# Reading substitutions in a minibinder against a Tolumonas protein

The target is the antitoxin Xre/MbcA/ParS-like toxin-binding domain-containing protein from Tolumonas.

Target sequence: MKSLELRNYNKALQAATEFFEGDMETAELWMKEPASSLGGKCPVEMLSTEEGLHTVLEVISRMEDGSFQ

Starting minibinder: MSILERIVRSPTNEEVLKEGIAYVEKFPGFTDFKELARKLMREAEATKDPARKRMLLRIIALILLRIIRIIEMQMRQ

Every structure here, and every verdict on whether a change helps, harms or preserves binding, is computed rather than measured.

## Step 1: L40M

What is your best estimate: does L40M, in the binder's third helix, strengthen, weaken or preserve binding?

Prediction: Preserves it, by this estimate. Methionine is a more flexible hydrophobic side chain of roughly leucine's size. Neither version can be placed reliably on the target, so there are no contacts to compare. The starting design stays.

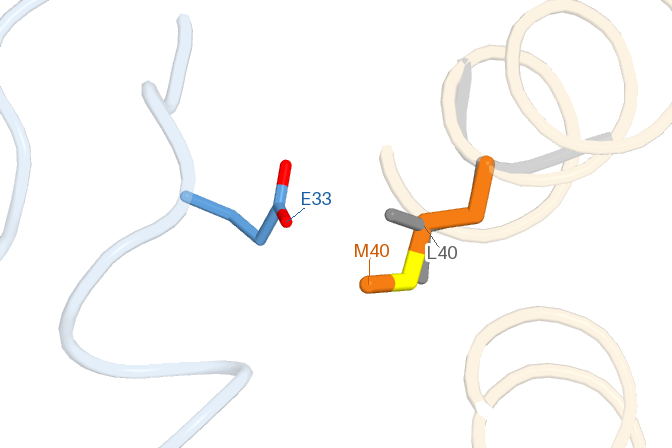
L40M near target Glu33, with the old binder laid onto the new pose, the old side chain gray, the new one orange and the target's residues blue. Here and below, any dashes link polar atoms that lie close in one sampled model; the discussion ignores those that don't recur across predictions.

## Step 2: D32F

Where would you sort D32F, also in helix 3: stronger binder, weaker binder or no change?

Prediction: Weaker binder. A small, charged hydrogen-bond acceptor gives way to a bulky aromatic ring. The polar group may matter, but with both binding modes uncertain, no contact supports that reading. The binder keeps Asp32.

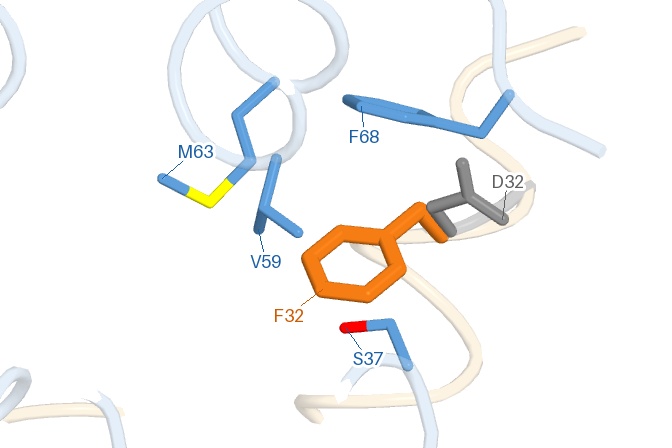
D32F with target Ser37, Val59, Met63 and Phe68, the old binder laid onto the new pose.

## Step 3: F30W

Is F30W, in a binder loop, an upgrade?

Prediction: No, more of a sidegrade. Tryptophan enlarges the side chain while keeping it aromatic. The binder lacks a dependable position on the target with either ring, and the substitution is set aside.

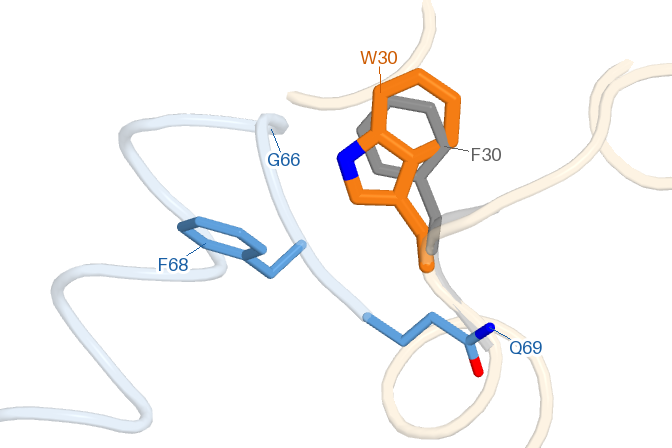
F30W with target Gly66, Phe68 and Gln69, the old binder laid onto the new pose.

## Step 4: R66L

Would you expect R66L, in the binder's fourth helix, to strengthen, weaken or preserve binding?

Prediction: Weakens it. Leucine has none of arginine's positive charge or side-chain hydrogen-bond donors, and less reach. Neither complex is certain enough to show which loss matters. The starting design remains the best so far.

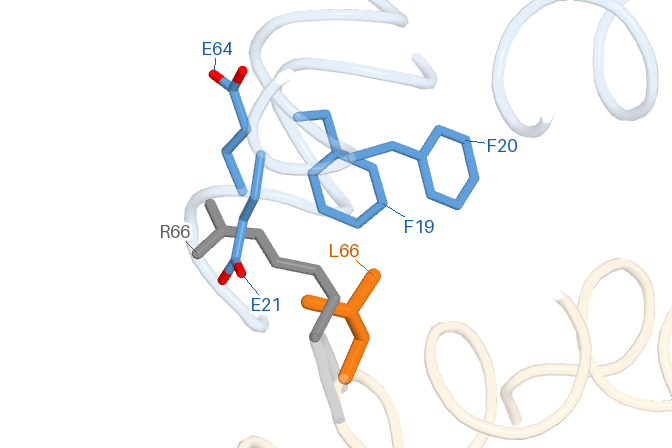
R66L with target Phe19, Phe20, Glu21 and Glu64.

## Step 5: L62Q

Which bin takes L62Q, in helix 4: stronger binder, weaker binder or no change?

Prediction: Stronger binder, by a wide margin. With Leu62 the binder has no settled placement, and with Gln62 it has one. The glutamine hydrogen-bonds to the backbone of target Phe20 and rests against target Asp23 and Thr26.

A likely reason is that this patch is polar. Leucine would cover a backbone group without replacing its hydrogen bonds to water, whereas an amide gives it a partner. L62Q is carried forward.

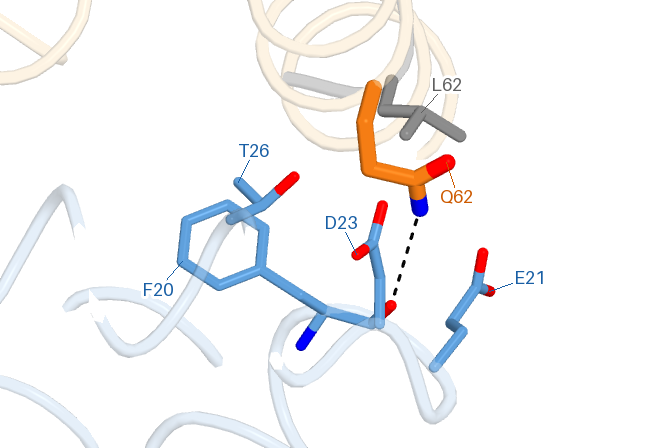
L62Q with target Phe20, Glu21, Asp23 and Thr26.

## Step 6: R66L

With Gln62 now in the binder, is R66L an upgrade?

Prediction: No, a large downgrade. In the best design so far, Arg66 hydrogen-bonds to the backbone of target Phe19 and lies against both that residue and target Glu21. With leucine, the placement becomes uncertain.

Leucine could offer the ring a nonpolar surface, but its side chain cannot make the hydrogen bond, which may explain why it fares worse in both backgrounds. Arg66 stays.

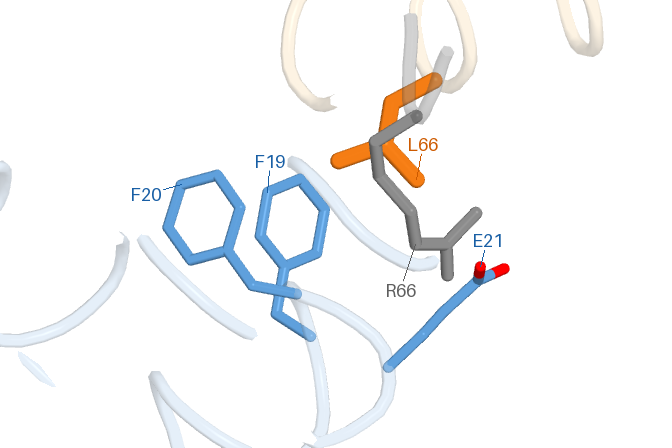
R66L with target Phe19, Phe20 and Glu21.

## Step 7: K39S

Does K39S, in helix 3, strengthen, weaken or preserve binding, in your estimation?

Prediction: Weakens it greatly. Binder Lys39 forms a salt bridge with target Glu33, while the serine variant has no reliable binding mode. Serine is uncharged and probably too short to reach that carboxylate. The lysine is kept.

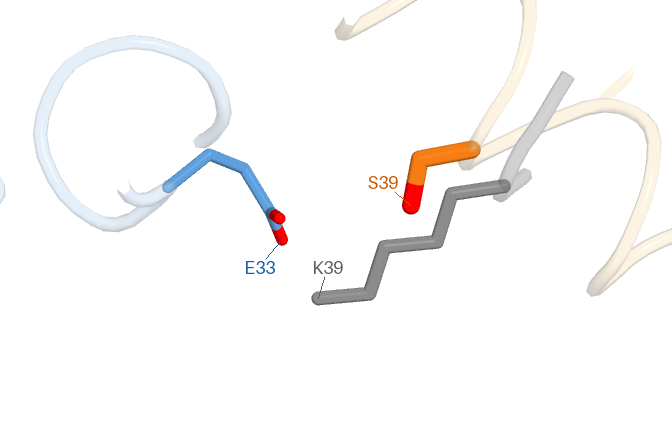
K39S with target Glu33.

## Step 8: F30V

How would you classify the loop substitution F30V: stronger binder, weaker binder or no change?

Prediction: A much weaker binder. Phenylalanine and valine both touch target Phe68, so the local contact does not explain the drop. Elsewhere, binder Arg58 loses its salt bridge to target Asp23, and binder Gln62 loses contact with target Thr26. In exchange, binder Lys39 gains packing against target Glu33, and binder Arg66 a salt bridge to target Glu21.

The smaller, branched valine may shift how the binder sits. Since tryptophan makes little difference in step 3, a large ring may be what suits this loop. The binder keeps Phe30.

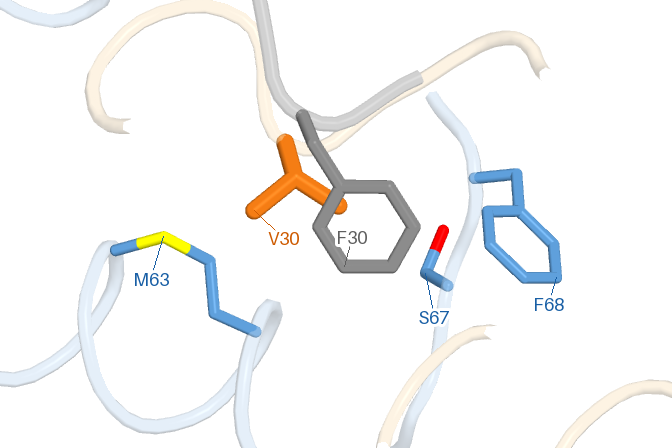
F30V with target Met63, Ser67 and Phe68.

## Step 9: L40E

Is L40E, in helix 3, an improvement?

Prediction: No, a steep downgrade. Binder Leu40 sits against target Leu29, and with glutamate the complex is no longer well defined. Pressing a charge against a hydrophobic side chain is probably costly. That fits the neutral result for nonpolar methionine in step 1, although that comparison lacks a settled interface. The leucine stays.

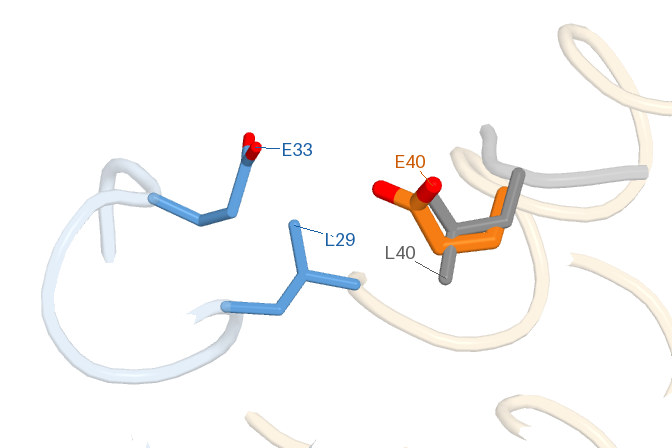
L40E with target Leu29 and Glu33.

## Step 10: R58N

What would you estimate for R58N, in helix 4: is binding strengthened, weakened or preserved?

Prediction: Greatly weakened. Binder Arg58 forms salt bridges with target Asp23 and Glu25, whereas asparagine makes no lasting contact. Binder Ile59 also comes away from target Glu25 and Leu29, and binder Gln62 from target Thr26.

New packing of binder Pro28, Phe30 and Lys39 against target Phe68, Met63 and Glu33, respectively, does not compensate. The long, positive arginine appears to hold this part of the helix to an acidic patch, and it is retained.

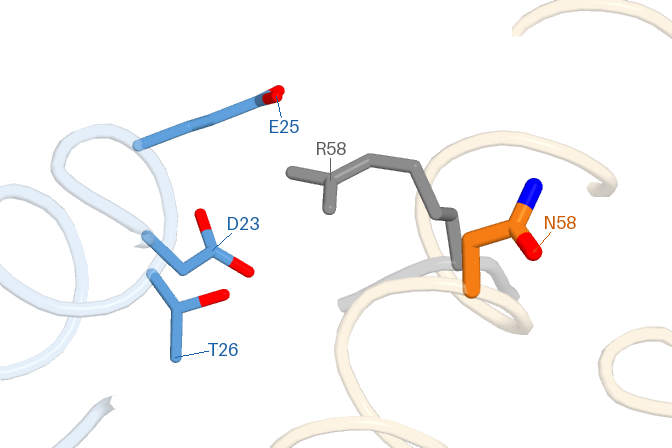
R58N with target Asp23, Glu25 and Thr26.

## Step 11: M73R

Where does M73R, near the end of helix 4, belong: stronger binder, weaker binder or no change?

Prediction: Stronger binder. Binder Met73 has no consistent contact with the target, but Arg73 hydrogen-bonds to the backbone of target Glu64. Its reach and donor groups seem to put an idle position to work, and a positive charge should suit the neighbourhood of target Glu64 and Asp65. The best design so far becomes L62Q+M73R.

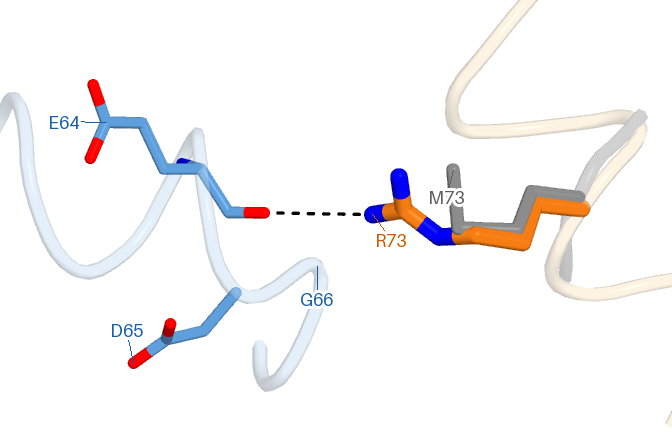
M73R with target Glu64, Asp65 and Gly66.

## Step 12: F33Y

Does F33Y, in helix 3, count as an upgrade?

Prediction: No, a severe downgrade. Binder Phe33 nestles among target Phe19, Phe20, Trp30 and Met63, while the tyrosine variant cannot be placed with confidence. Tyrosine adds only a hydroxyl, but this hydrophobic pocket may offer it neither room nor a hydrogen-bond partner. The substitution is dropped.

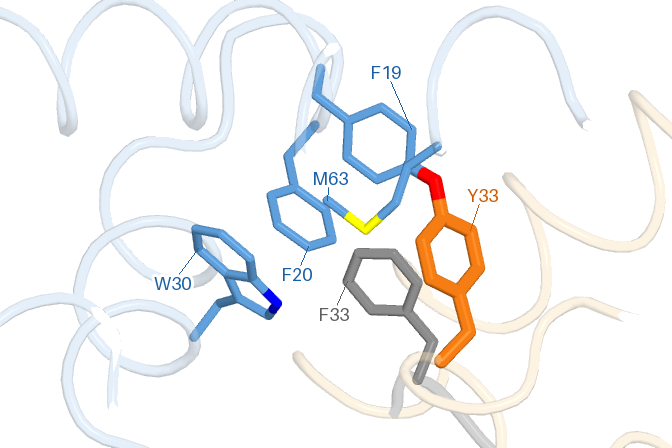
F33Y with target Phe19, Phe20, Trp30 and Met63.

## Step 13: L36K

By your best guess, does L36K, one turn further along helix 3, strengthen, weaken or preserve binding?

Prediction: Weakens it sharply. Binder Leu36 lies against target Leu29, Trp30 and Glu33, and lysine leaves the binding mode unresolved. Although lysine might pair with the glutamate, the other two neighbours are hydrophobic, and burying a charge beside them probably costs more than that pairing could return. The leucine is kept.

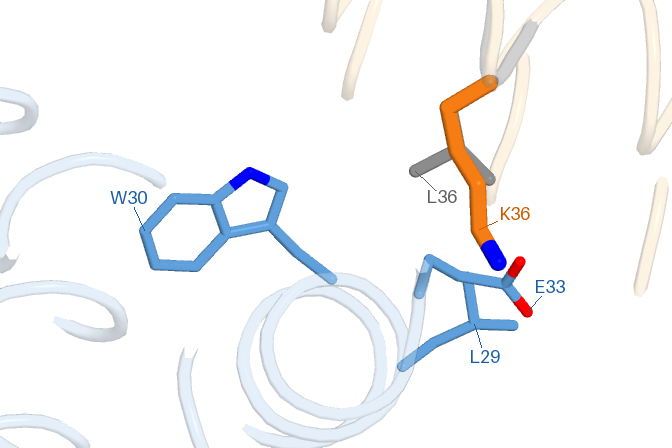
L36K with target Leu29, Trp30 and Glu33, the variant laid onto the earlier design's pose.

## Step 14: D32I

Which label fits D32I, in helix 3: stronger binder, weaker binder or no change?

Prediction: A far weaker binder. Binder Asp32 engages a target loop, touching Ala35 and Ser37 and hydrogen-bonding to the backbone of Ser36 and Ser37 as well as the Ser37 side chain. The isoleucine variant has no dependable placement.

A hydrocarbon side chain cannot accept those hydrogen bonds. Phenylalanine also loses ground in step 2, which suggests that the site needs a compact polar acceptor. The aspartate stays.

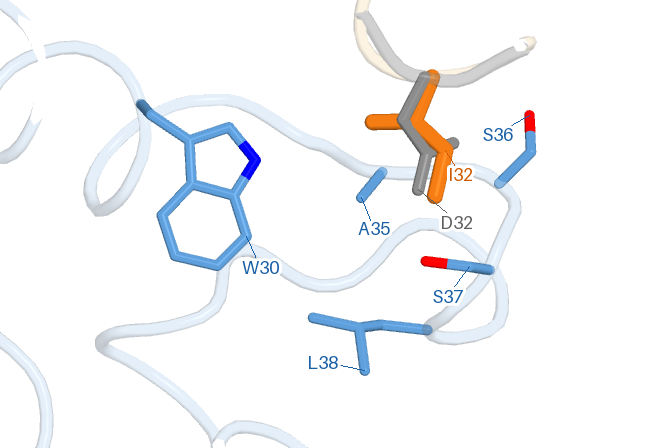
D32I with target Trp30, Ala35, Ser36, Ser37 and Leu38, the variant laid onto the earlier design's pose.

## Step 15: F33L

Is F33L, in helix 3, an upgrade?

Prediction: Yes, a large upgrade. Binder Leu33 keeps phenylalanine's contacts with target Phe19, Phe20 and Met63 and gives up the one with Trp30. Meanwhile, binder Gln62 regains the hydrogen bond to the backbone of target Phe20 seen in step 5, packs against that residue and hydrogen-bonds to target Glu21.

A smaller hydrophobic side chain may fit the pocket more comfortably and let helix 4 settle. This agrees with the poor showing of the larger, more polar tyrosine, and shows how a residue can touch less yet improve a design. F33L is carried forward, giving F33L+L62Q+M73R.

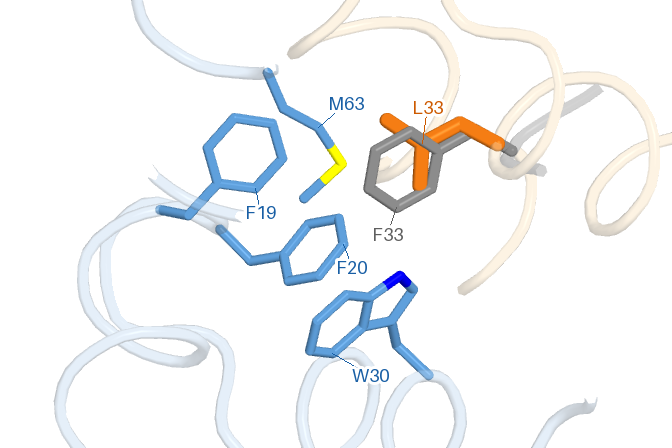
F33L with target Phe19, Phe20, Trp30 and Met63.

## Step 16: R69Y

Would you say that R69Y, in helix 4, strengthens, weakens or preserves binding?

Prediction: Preserves it, by this estimate. Binder Arg69 touches target Glu21 and forms a salt bridge with it, while tyrosine finds no steady partner. Also lost are the hydrogen bond from binder Gln62 to target Glu21 and the salt bridges from binder Arg66 and Arg73 to target Glu64. Binder Gln74 gains a hydrogen bond to the backbone of target Gly66.

The contacts do not readily explain so little change, though salt bridges exposed to water often contribute little. The binder keeps Arg69.

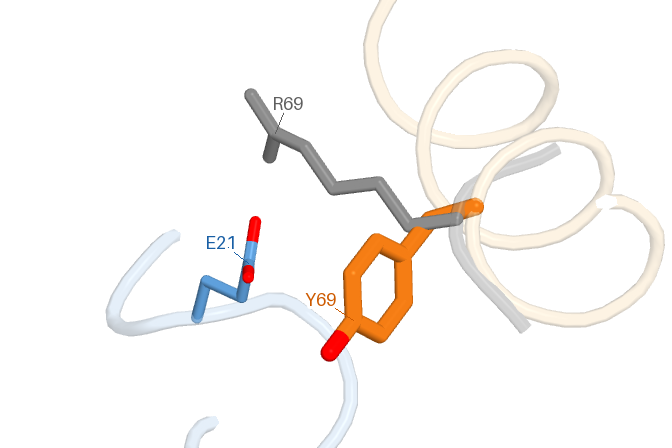
R69Y with target Glu21.

## Step 17: V16I

Into which bin does V16I, in helix 2, fall: stronger binder, weaker binder or no change?

Prediction: No change. Neither side chain makes a sustained contact with the target. Isoleucine adds one carbon to an already branched, nonpolar residue, a difference the binder apparently absorbs. The substitution is not adopted.

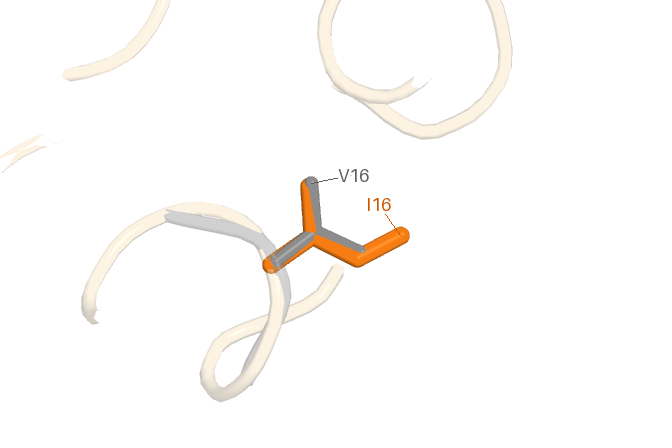
V16I, with no target residue close enough to be drawn.

## Step 18: L36I

Would you call L36I, in helix 3, an upgrade?

Prediction: No, more of a sidegrade. Binder Leu36 touches target Leu29, Trp30 and Glu33, whereas isoleucine keeps only Glu33. Binder Asp32 gains a hydrogen bond to target Ser36, which may offset the lost packing. Set beside L36K, this suggests that staying nonpolar matters more here than exact shape. The leucine stays.

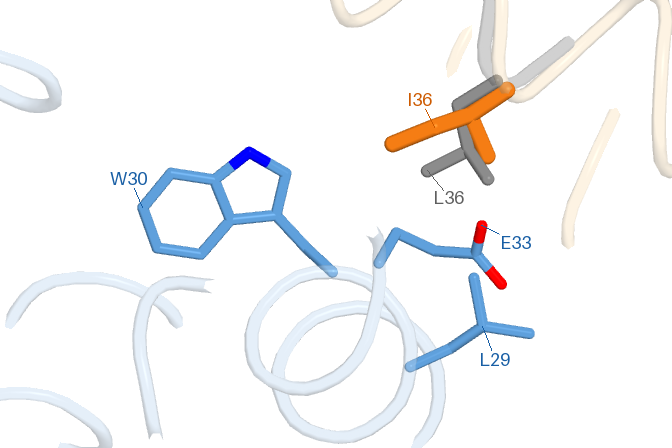
L36I with target Leu29, Trp30 and Glu33.

## The overall best design and what this target wants

The best design is F33L+L62Q+M73R. It is predicted to bind far better than the start, with a confidently modelled interface.

Final sequence: MSILERIVRSPTNEEVLKEGIAYVEKFPGFTDLKELARKLMREAEATKDPARKRMLLRIIAQILLRIIRIIERQMRQ

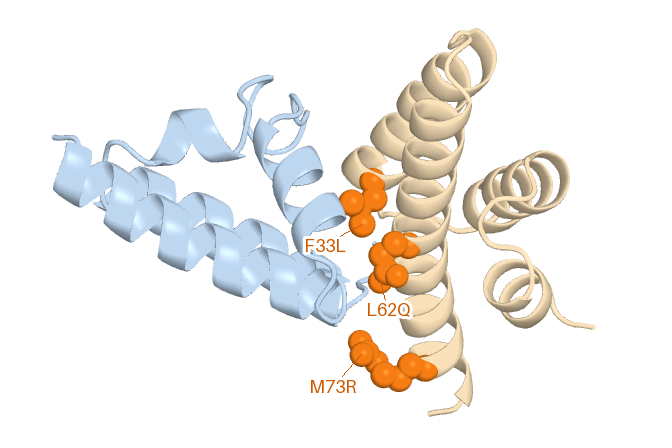
The whole final complex, with the target pale blue, the binder pale orange and the side chains changed by F33L+L62Q+M73R as orange spheres.

The predictions favor a hydrophobic centre bordered by well-placed polar groups. On binder helix 3, that means leucine at position 33 against target Phe19, Phe20 and Met63, leucine or isoleucine at 36, and a nonpolar side chain at 40 against target Leu29. Alongside them, binder Asp32 accepts hydrogen bonds from target Ser36 and Ser37, and binder Lys39 pairs with target Glu33.

On helix 4, they favor long side chains that donate hydrogen bonds. Binder Arg58 pairs with target Asp23 and Glu25, while binder Gln62, Arg66 and Arg73 reach the target backbone at Phe20, Phe19 and Glu64, respectively. Binder position 69 is more forgiving, at least of tyrosine.

The binder changes that the predictions disfavor are charges at 36 or 40, aromatic rings at 33 (especially tyrosine), hydrophobic side chains at 32, 62 or 66, short neutral ones at 39 or 58, and valine in place of the loop's ring at 30.